# Mutating a minibinder against a Vibrionaceae transcriptional regulatory protein

A leucine on a target helix lay at the centre of the binding site, ringed by a tryptophan, a tyrosine and a phenylalanine from the binder. The target was a transcriptional regulatory protein from Vibrionaceae, and the binder was a helical minibinder of 63 residues. All structures were predicted, and all changes in binding were computed from them rather than measured.

Target sequence: MLSVIIVEDDPQIGGLHAQFVQQDGRFKVLAIVSTLADAQKMIEWAKPDLFLVDNYLPDGLGIDLVRALIDVQPRPECVLVTAACDVETAQQAYRFGAFDYLVKPVDYRRLAESLQRFYRLRHPEPLPKAVRQQDLDELFHPQRGKASSAIDDFTLEQMLEHFSHAHVEHTADSMALRLGISKSTARRYLDSAVDAGEIIAYLEHGKVGRPTRVYRRPRLDEITR

Starting binder: MDISNWTKEKLTEAIVHYYKKFVRENADRLSKKERLKTMLRGAEQGFEAFGLDIDELERRMLQ

Predicted complex (target, then binder):
């Protein structure tokens, strides 16, 4: 069980983050604190495994917590949450060894990715006697293996979660809205999932306008070939 | 704060609060159309993250 402290001055937002983190049974939120000073006290009092910290706090900057963790033993990791226009803070977070950096507003799929990477760091799979280059690349550059493809496997998996019911249908437009990506990018992910046999595509003739390309999970009789 | 499981209503309120607050704080950088898109996208991914019915969100937002 990995312990987490959330540092967020808005109690509804802090509570929401805590609810998400605790859906993962591998994590437990020990407390939600609203100030940098209280977060710093938690280093010694709670000795958490992870901080999820907003950079803008009433009494200072969350990046200063990341800096304070450098010499702590055992060292807690930190996921810093900050504004999109704050490139300097992101560079400093990288230099101070923050585990991850999230841009507001928090995308919970991206936070889940951070939590999974942190869990793997603390609970490594048994390694084979021969370590492959791909295994080392994942250890040192978690994003690199995914960037080698035109289709990101993590985003493809998240897209497929939107087809949770047997008859749920989506278009490139609706999927683009749901994933926060361009229509053309959504179309590429959808067509990749069609090529993989995870979903099917067909044209639906609407009452007005041109036919719409629609995607859904195949029915049982469509799977057996 | 109580970290025990929130109700679906409390989760919904917090999701809407979060993305409305973000849009409000960034109003200078976003057009009216971009603000609506951003709030809807955020609220939908928030609903999905907690297993909430996205179709119910759409009904609420269309009022």
């Amino acid at each position: 069980m990995l312990s987490v402290i959330i540092v967020e001055d808005d109690p509804q937002i802090g509570g929401l983050h805590a609810q998400f983190v605790q859906q993962d049974g591998r994590f437990k939120v020990l407390a939600i604190v609203s100030t940098l000073a209280d977060a710093q006290k938690m280093i010694e009092w709670a000795k958490p495994d992870l901080f999820l910290v907003d950079n803008y706090l009433p009494d200072g900057l969350g990046i200063d917590l990341v800096r304070a963790l450098i010499d702590v033993q055992p060292r807690p990791e930190c996921v810093l949450v900050t504004a999109a226009c704050d490139v300097e803070t992101a560079q400093q977070a990288y230099r101070f060894g923050a585990f991850d950096y999230l841009v507001k507003p928090v995308d919970y799929r991206r936070l889940a990715e951070s939590l999974q990477r942190f869990y793997r760091l603390r609970h490594p799979e048994p390694l084979p006697k021969a370590v492959r280059q791909q295994d080392l690349d994942e250890l040192f550059h978690p994003q690199r293996g995914k960037a080698s493809s035109a289709i990101d496997d993590f985003t493809l998996e998240q897209m497929l979660e939107h087809f949770s019911h047997a008859h749920v249908e989506h278009t490139a437009d609706s999927m683009a809205l749901r994933l926060g990506i361009s229509k053309s990018t959504a179309r590429r992910y959808l067509d990749s999932a069609v090529d993989a046999g995870e979903i099917i595509a067909y044209l639906e003739h609407g009452k007005v306008g041109r036919p719409t390309r629609v995607y859904r999970r195949p029915r049982l009789d469509e799977i057996t070939r | 704060m109580d970290i025990s499981n929130w109700t679906k209503e409390k989760l919904t309120e917090a999701i809407v609060h979060y993305y409305k607050k973000f849009v409000r704080e960034n109003a200078d950088r976003l057009s009216k159309k971009e603000r609506l898109k951003t709030m809807l996208r955020g609220a939908e991914q928030g609903f999905e993250a907690f297993g909430l019915d996205i179709d119910e969100l759409e009904r609420r937002m269309l009022q």

Each variant was made from the best design so far, called the parent sequence.

## 1. E13K and E48Q

Binder E13, in helix 1, grazed target Q12, while E48, in helix 2, formed a salt bridge with target R109. Set against the parent sequence, the variant was predicted to be an equivalent binder and was not kept. K13 still grazed Q12, and Q48 had no steady partner. The salt bridge may have been dispensable, or the mutations may have offset each other.

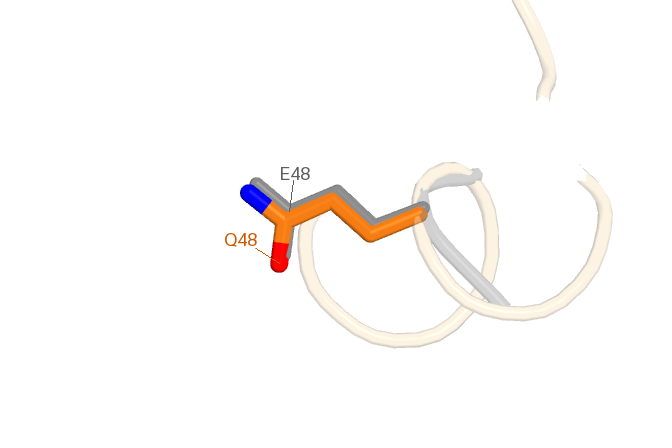
E48Q, with the old binder laid onto the new pose, the old side chain gray and the new orange; target residues, blue in close-ups, are too distant to appear. Dashes in these pictures mark polar contacts in a single prediction; only those that persist from model to model count as bonds in the text.

## 2. I15T and R41N

Binder I15, in helix 1, rested against target L16, the central leucine, whereas R41, in helix 2, had no steady target contact. Under these mutations, predicted binding was better, and the variant became the parent sequence. The smaller T15 only brushed L16, N41 made no lasting contact, and binder F50 gained packing against target Y108. Trimming position 15 may have let the helices settle differently, but neither mutation was tested alone.

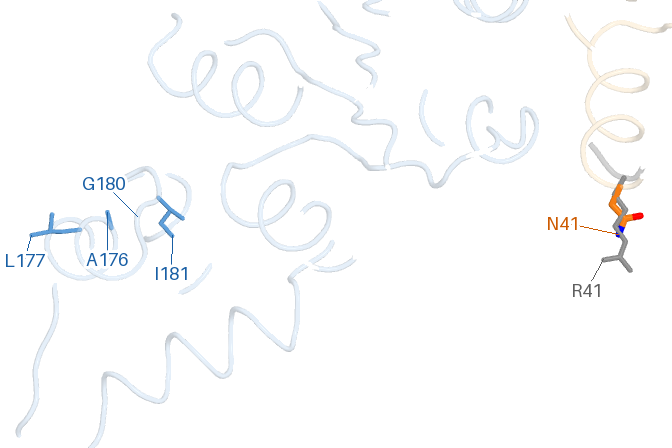
R41N, with target A176, L177, G180 and I181.

## 3. H17F and R29Y

Binder H17 lay against target D10 and Q12 and hydrogen-bonded to both; R29, further along helix 1, had no steady partner. The modelled consequence was preserved binding, and the parent sequence stayed. F17 packed against target D10, Q12 and I13, Y29 remained unengaged, and binder E48 lost its salt bridge. Added nonpolar contact plausibly made up for the missing polar bonds.

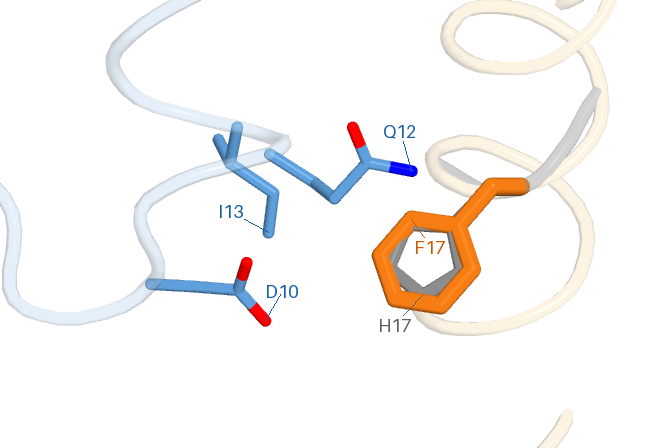
H17F, with the old binder laid onto the new pose, beside target D10, Q12 and I13.

## 4. L40R

Binder L40, in helix 2, made no lasting contact with the target. For the L40R variant, binding was expected to be stronger than the parent sequence's, and the mutation was carried forward.

R40 found no steady partner either, but contacts shifted elsewhere. Binder A14 gained packing against target Q12, and binder Q45 exchanged a hydrogen bond to the backbone of target V106 for one to D107. Binder Y18 lost its packing against V106, and Y19 its bond to that backbone. Replacing a hydrophobic side chain with a charged one may have adjusted the pose indirectly.

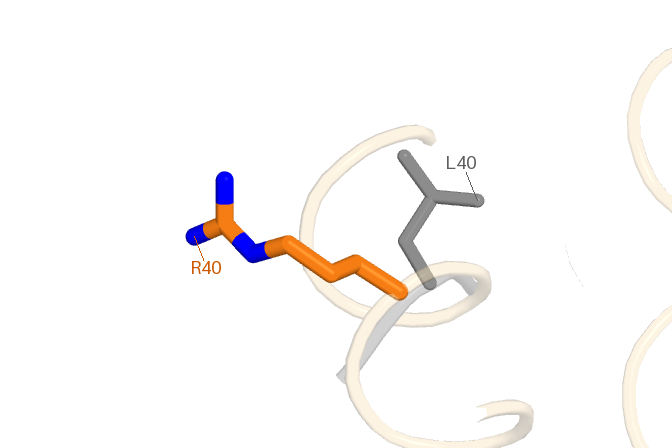
L40R, with the old binder laid onto the new pose and no target residue near enough to draw.

## 5. E44D and F47Y

Neither E44 nor F47, both in binder helix 2, engaged the target consistently. Compared with the parent sequence, the variant was modelled as an equally good binder and was set aside. The shorter acid and the added hydroxyl formed no steady contacts, which probably explained the small effect.

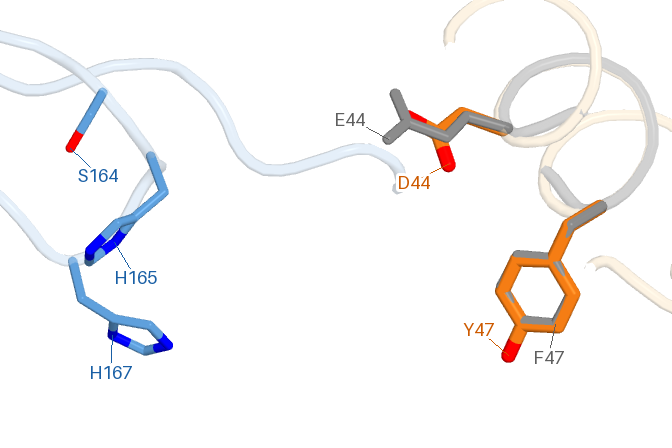
E44D and F47Y, with target S164, H165 and H167.

## 6. S4Y and A14L

Binder S4, in the N-terminal loop, made a backbone hydrogen bond to target Q19, and A14, in helix 1, sat against target Q12 and L16. Under this pair, computed binding was worse, so the parent sequence was retained.

Y4 lay against target A18 and I32 without the bond to Q19. L14 kept the alanine's partners, while binder W6 lost contact with target L16. The tyrosine may have displaced the loop, or the leucine may have crowded W6; the two effects could not be separated.

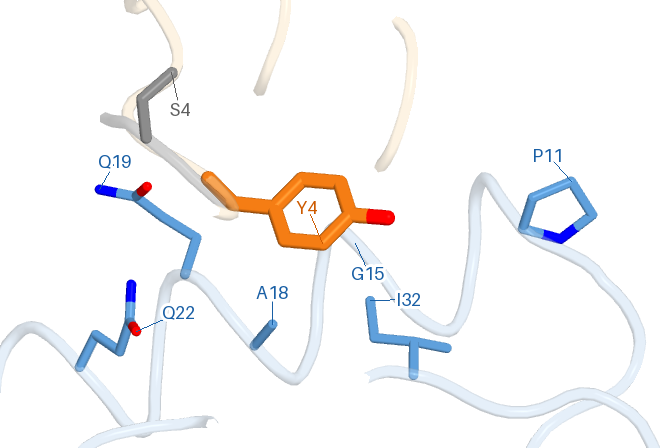
S4Y, with target P11, G15, A18, Q19, Q22 and I32.

## 7. I3F

Binder I3, in the same loop, packed against target Q22, V29 and A31 and made backbone hydrogen bonds to Q19 and Q22. The predicted consequence of I3F was preserved binding, and it was not adopted. F3 covered target A18, V29, A31 and I32 but lost those bonds. Broader hydrophobic packing apparently balanced the loss of backbone anchoring.

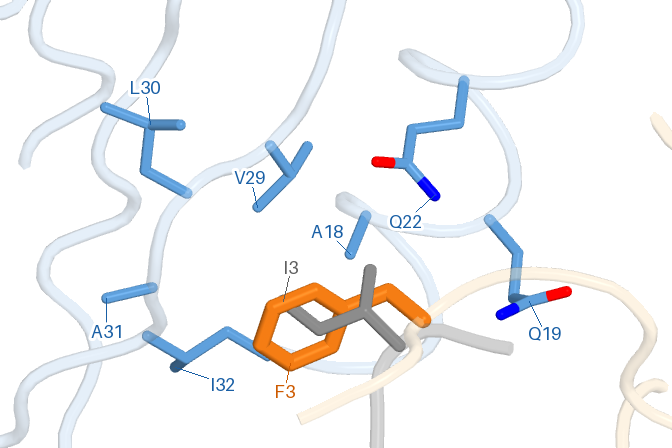
I3F, with target A18, Q19, Q22, V29, L30, A31 and I32.

## 8. E13K

Binder E13, which lightly touched target Q12 from helix 1, was now mutated alone. Binding was expected to be far weaker than the parent sequence's, and the variant was dropped.

K13 touched Q12 just as lightly, but the shifts seen with L40R were reversed. Binder Y18, Y19 and Q45 regained their contacts with target V106, while binder A14 lost target Q12 and Q45 lost its bond to target D107. Local contacts did not explain so large a drop. Since variant 1 tolerated E13K alongside E48Q in an earlier parent sequence, the cost of this charge reversal probably depended on the rest of the binder.

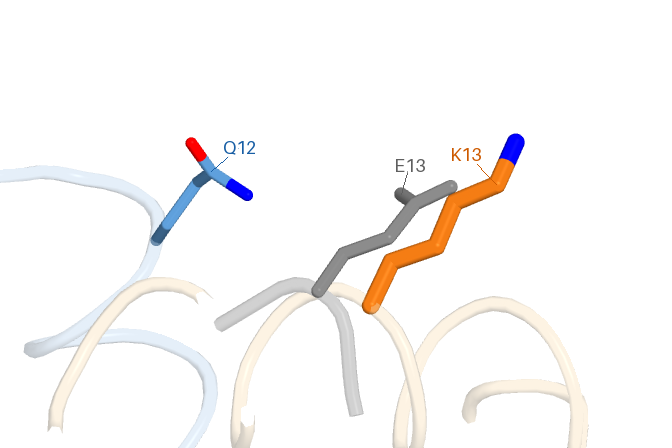
E13K, with target Q12.

## 9. R40L and M61F

Binder R40, in helix 2, and M61, in helix 3, both lacked steady target contacts. Set against the parent sequence, the variant was a comparable binder in the prediction, and R40 and M61 stayed. Neither L40 nor F61 engaged the target. The contacts did not explain why undoing L40R carried no clear cost; F61 may have compensated, but it was never tested alone.

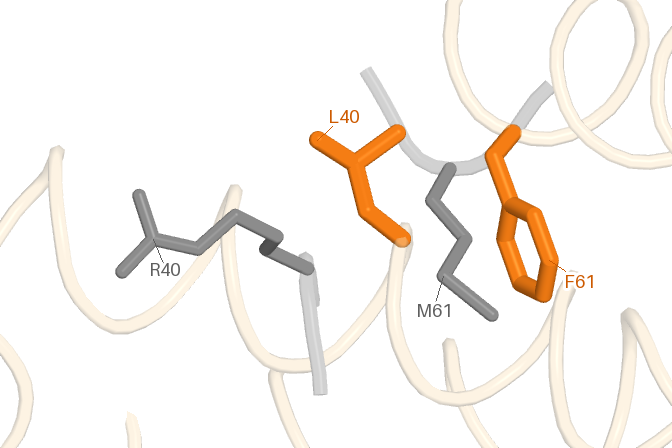
R40L and M61F, with no target residue close enough to show.

## 10. R29F

Binder R29, in helix 1, had no persistent partner on the target. Under R29F, modelled binding was essentially unaffected, and the parent sequence stood. F29 formed no steady contact either, suggesting that an aromatic ring had little to grip there.

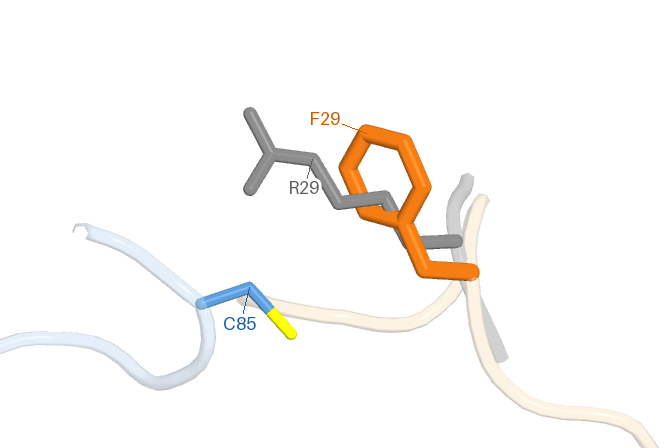
R29F, with target C85.

## 11. R29L and I54S

Binder R29, in helix 1, and I54, in helix 3, both lay outside the stable interface. The computed consequence was preserved binding, and neither mutation was kept. L29 and S54 also stayed unengaged, so their opposite changes in polarity probably mattered little to the target.

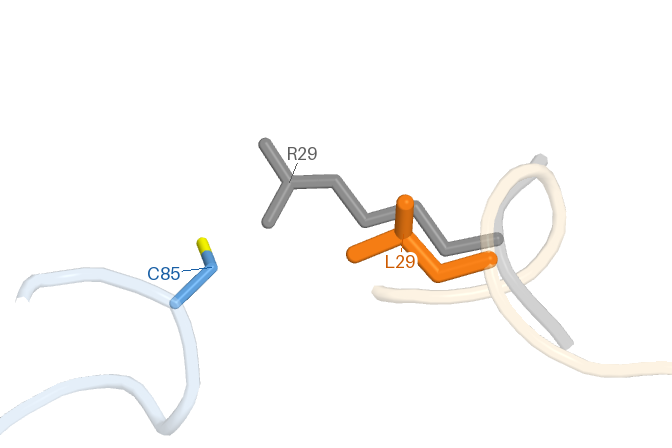
R29L, with target C85.

## 12. E48Y

Binder E48, in helix 2, was salt-bridged to target R109. For the E48Y variant, binding was expected to be on par with that of the parent sequence, which was retained. Y48 lay against target F20, Y108 and R109. Binder Y19 regained its bond to the backbone of target V106, and binder W6 lost contact with target L16. Aromatic packing seemed able to stand in for the charge pair.

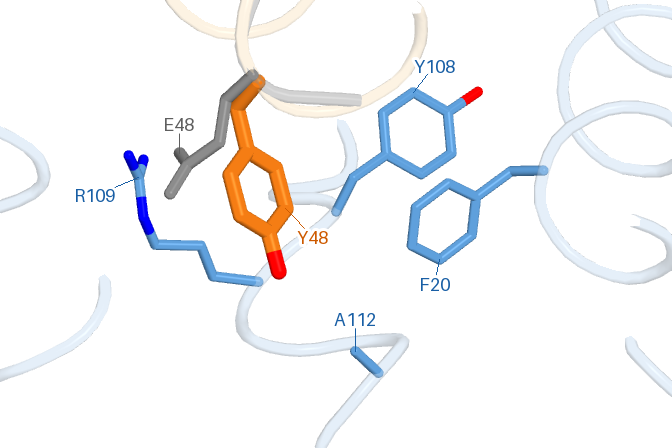
E48Y, with the old binder laid onto the new pose, beside target F20, Y108, R109 and A112.

## 13. S4K and L62R

Binder S4 bonded to target Q19 through the loop backbone, while L62, in helix 3, had no steady partner. Relative to the parent sequence, the variant was predicted to bind equally well and was not taken further. K4 kept the backbone bond, and R62 made no lasting contact. A main-chain bond needs no particular side chain, which likely explained why lysine was tolerated.

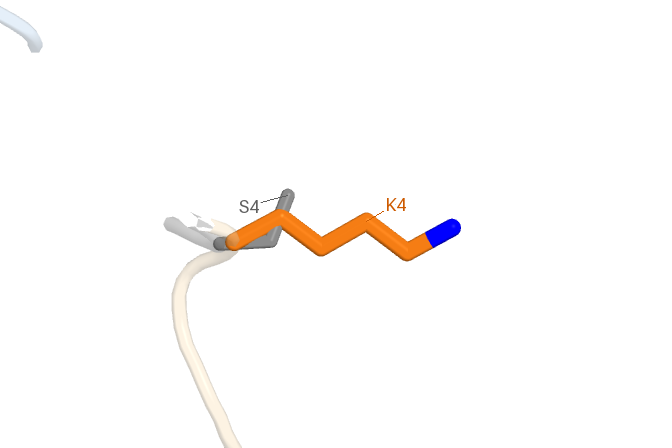
S4K, with the old binder laid onto the new pose and no target residue within drawing range.

## 14. E13D and A14N

In binder helix 1, E13 skimmed target Q12, and A14 rested against target Q12 and L16. Under these mutations, predicted binding was about the same, and the parent sequence remained. D13 kept the negative charge but had no steady contact. N14 lost L16 but packed against Q12 and hydrogen-bonded to it, so an amide pairing may have replaced a small hydrophobic contact.

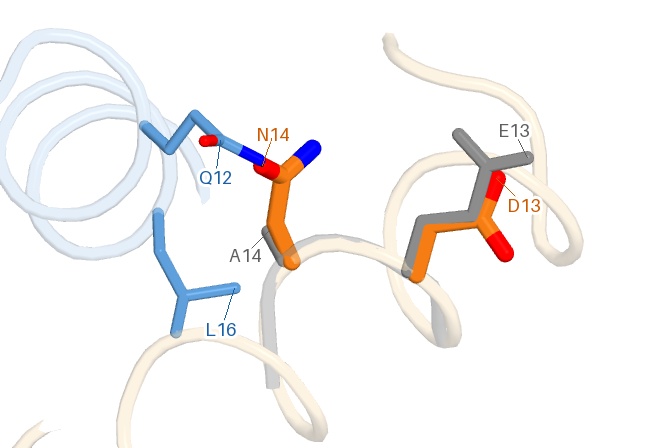
A14N and E13D, with target Q12 and L16.

## 15. R29Q and I54M

Binder R29, in helix 1, and I54, in helix 3, held no consistent target contacts. The modelled consequence was preserved binding, and the variant was not adopted. Q29 and M54 were likewise unengaged, which fitted the apparent tolerance of both positions in earlier variants.

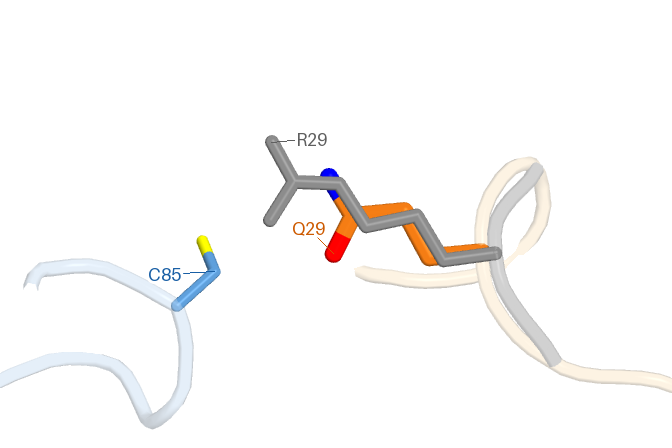
R29Q, with target C85.

## The final design

The best design was variant 4, carrying I15T, L40R and R41N. It was predicted to bind far better than the starting binder, and its interface was modelled with confidence.

Final binder: MDISNWTKEKLTEATVHYYKKFVRENADRLSKKERLKTMRNGAEQGFEAFGLDIDELERRMLQ

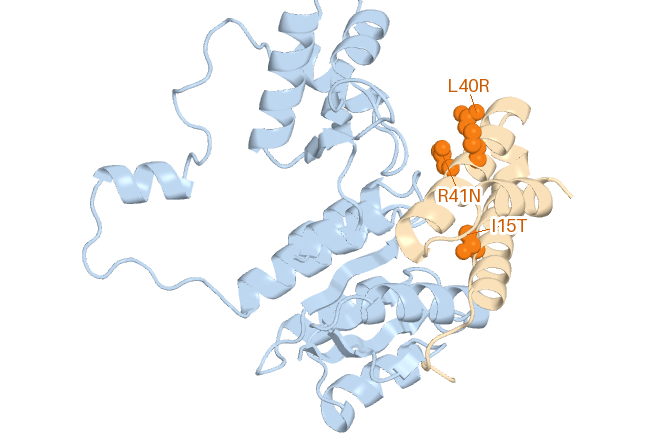
The whole final complex, with the target pale blue, the binder pale orange and the side chains that differ from the start as orange spheres.

## What the target wanted from a binder

The predictions favored a design with aromatic side chains around target L16. Binder W6 also reached target Q12, G15 and Q19, while binder F50 extended to target Q19, F20, Q23 and Y108 beside the small A49. Binder Y18 packed against L16 and hydrogen-bonded to the backbone of target V106, and with Y19 and F22 it covered target P105. At the polar margins, binder K21 paired with target D10, and binder Q45 bonded to target D107 and the Y108 backbone. None of these binder positions was mutated, so their importance was inferred from contacts alone.

Elsewhere the predictions allowed a choice between polar bonding and packing: isoleucine or phenylalanine at binder position 3, glutamate or tyrosine at 48 and, in paired mutations, histidine or phenylalanine at 17 and alanine or asparagine at 14. Changes at binder positions 29, 44, 47, 54 and 62 brought no predicted gain.

The predictions favored T15 together with N41, followed by R40, although none contacted the target firmly and L40 did as well when paired with F61. They also favored keeping an acidic residue at binder position 13, avoiding E13K alone in the final design, and avoiding the bulky combination of S4Y and A14L.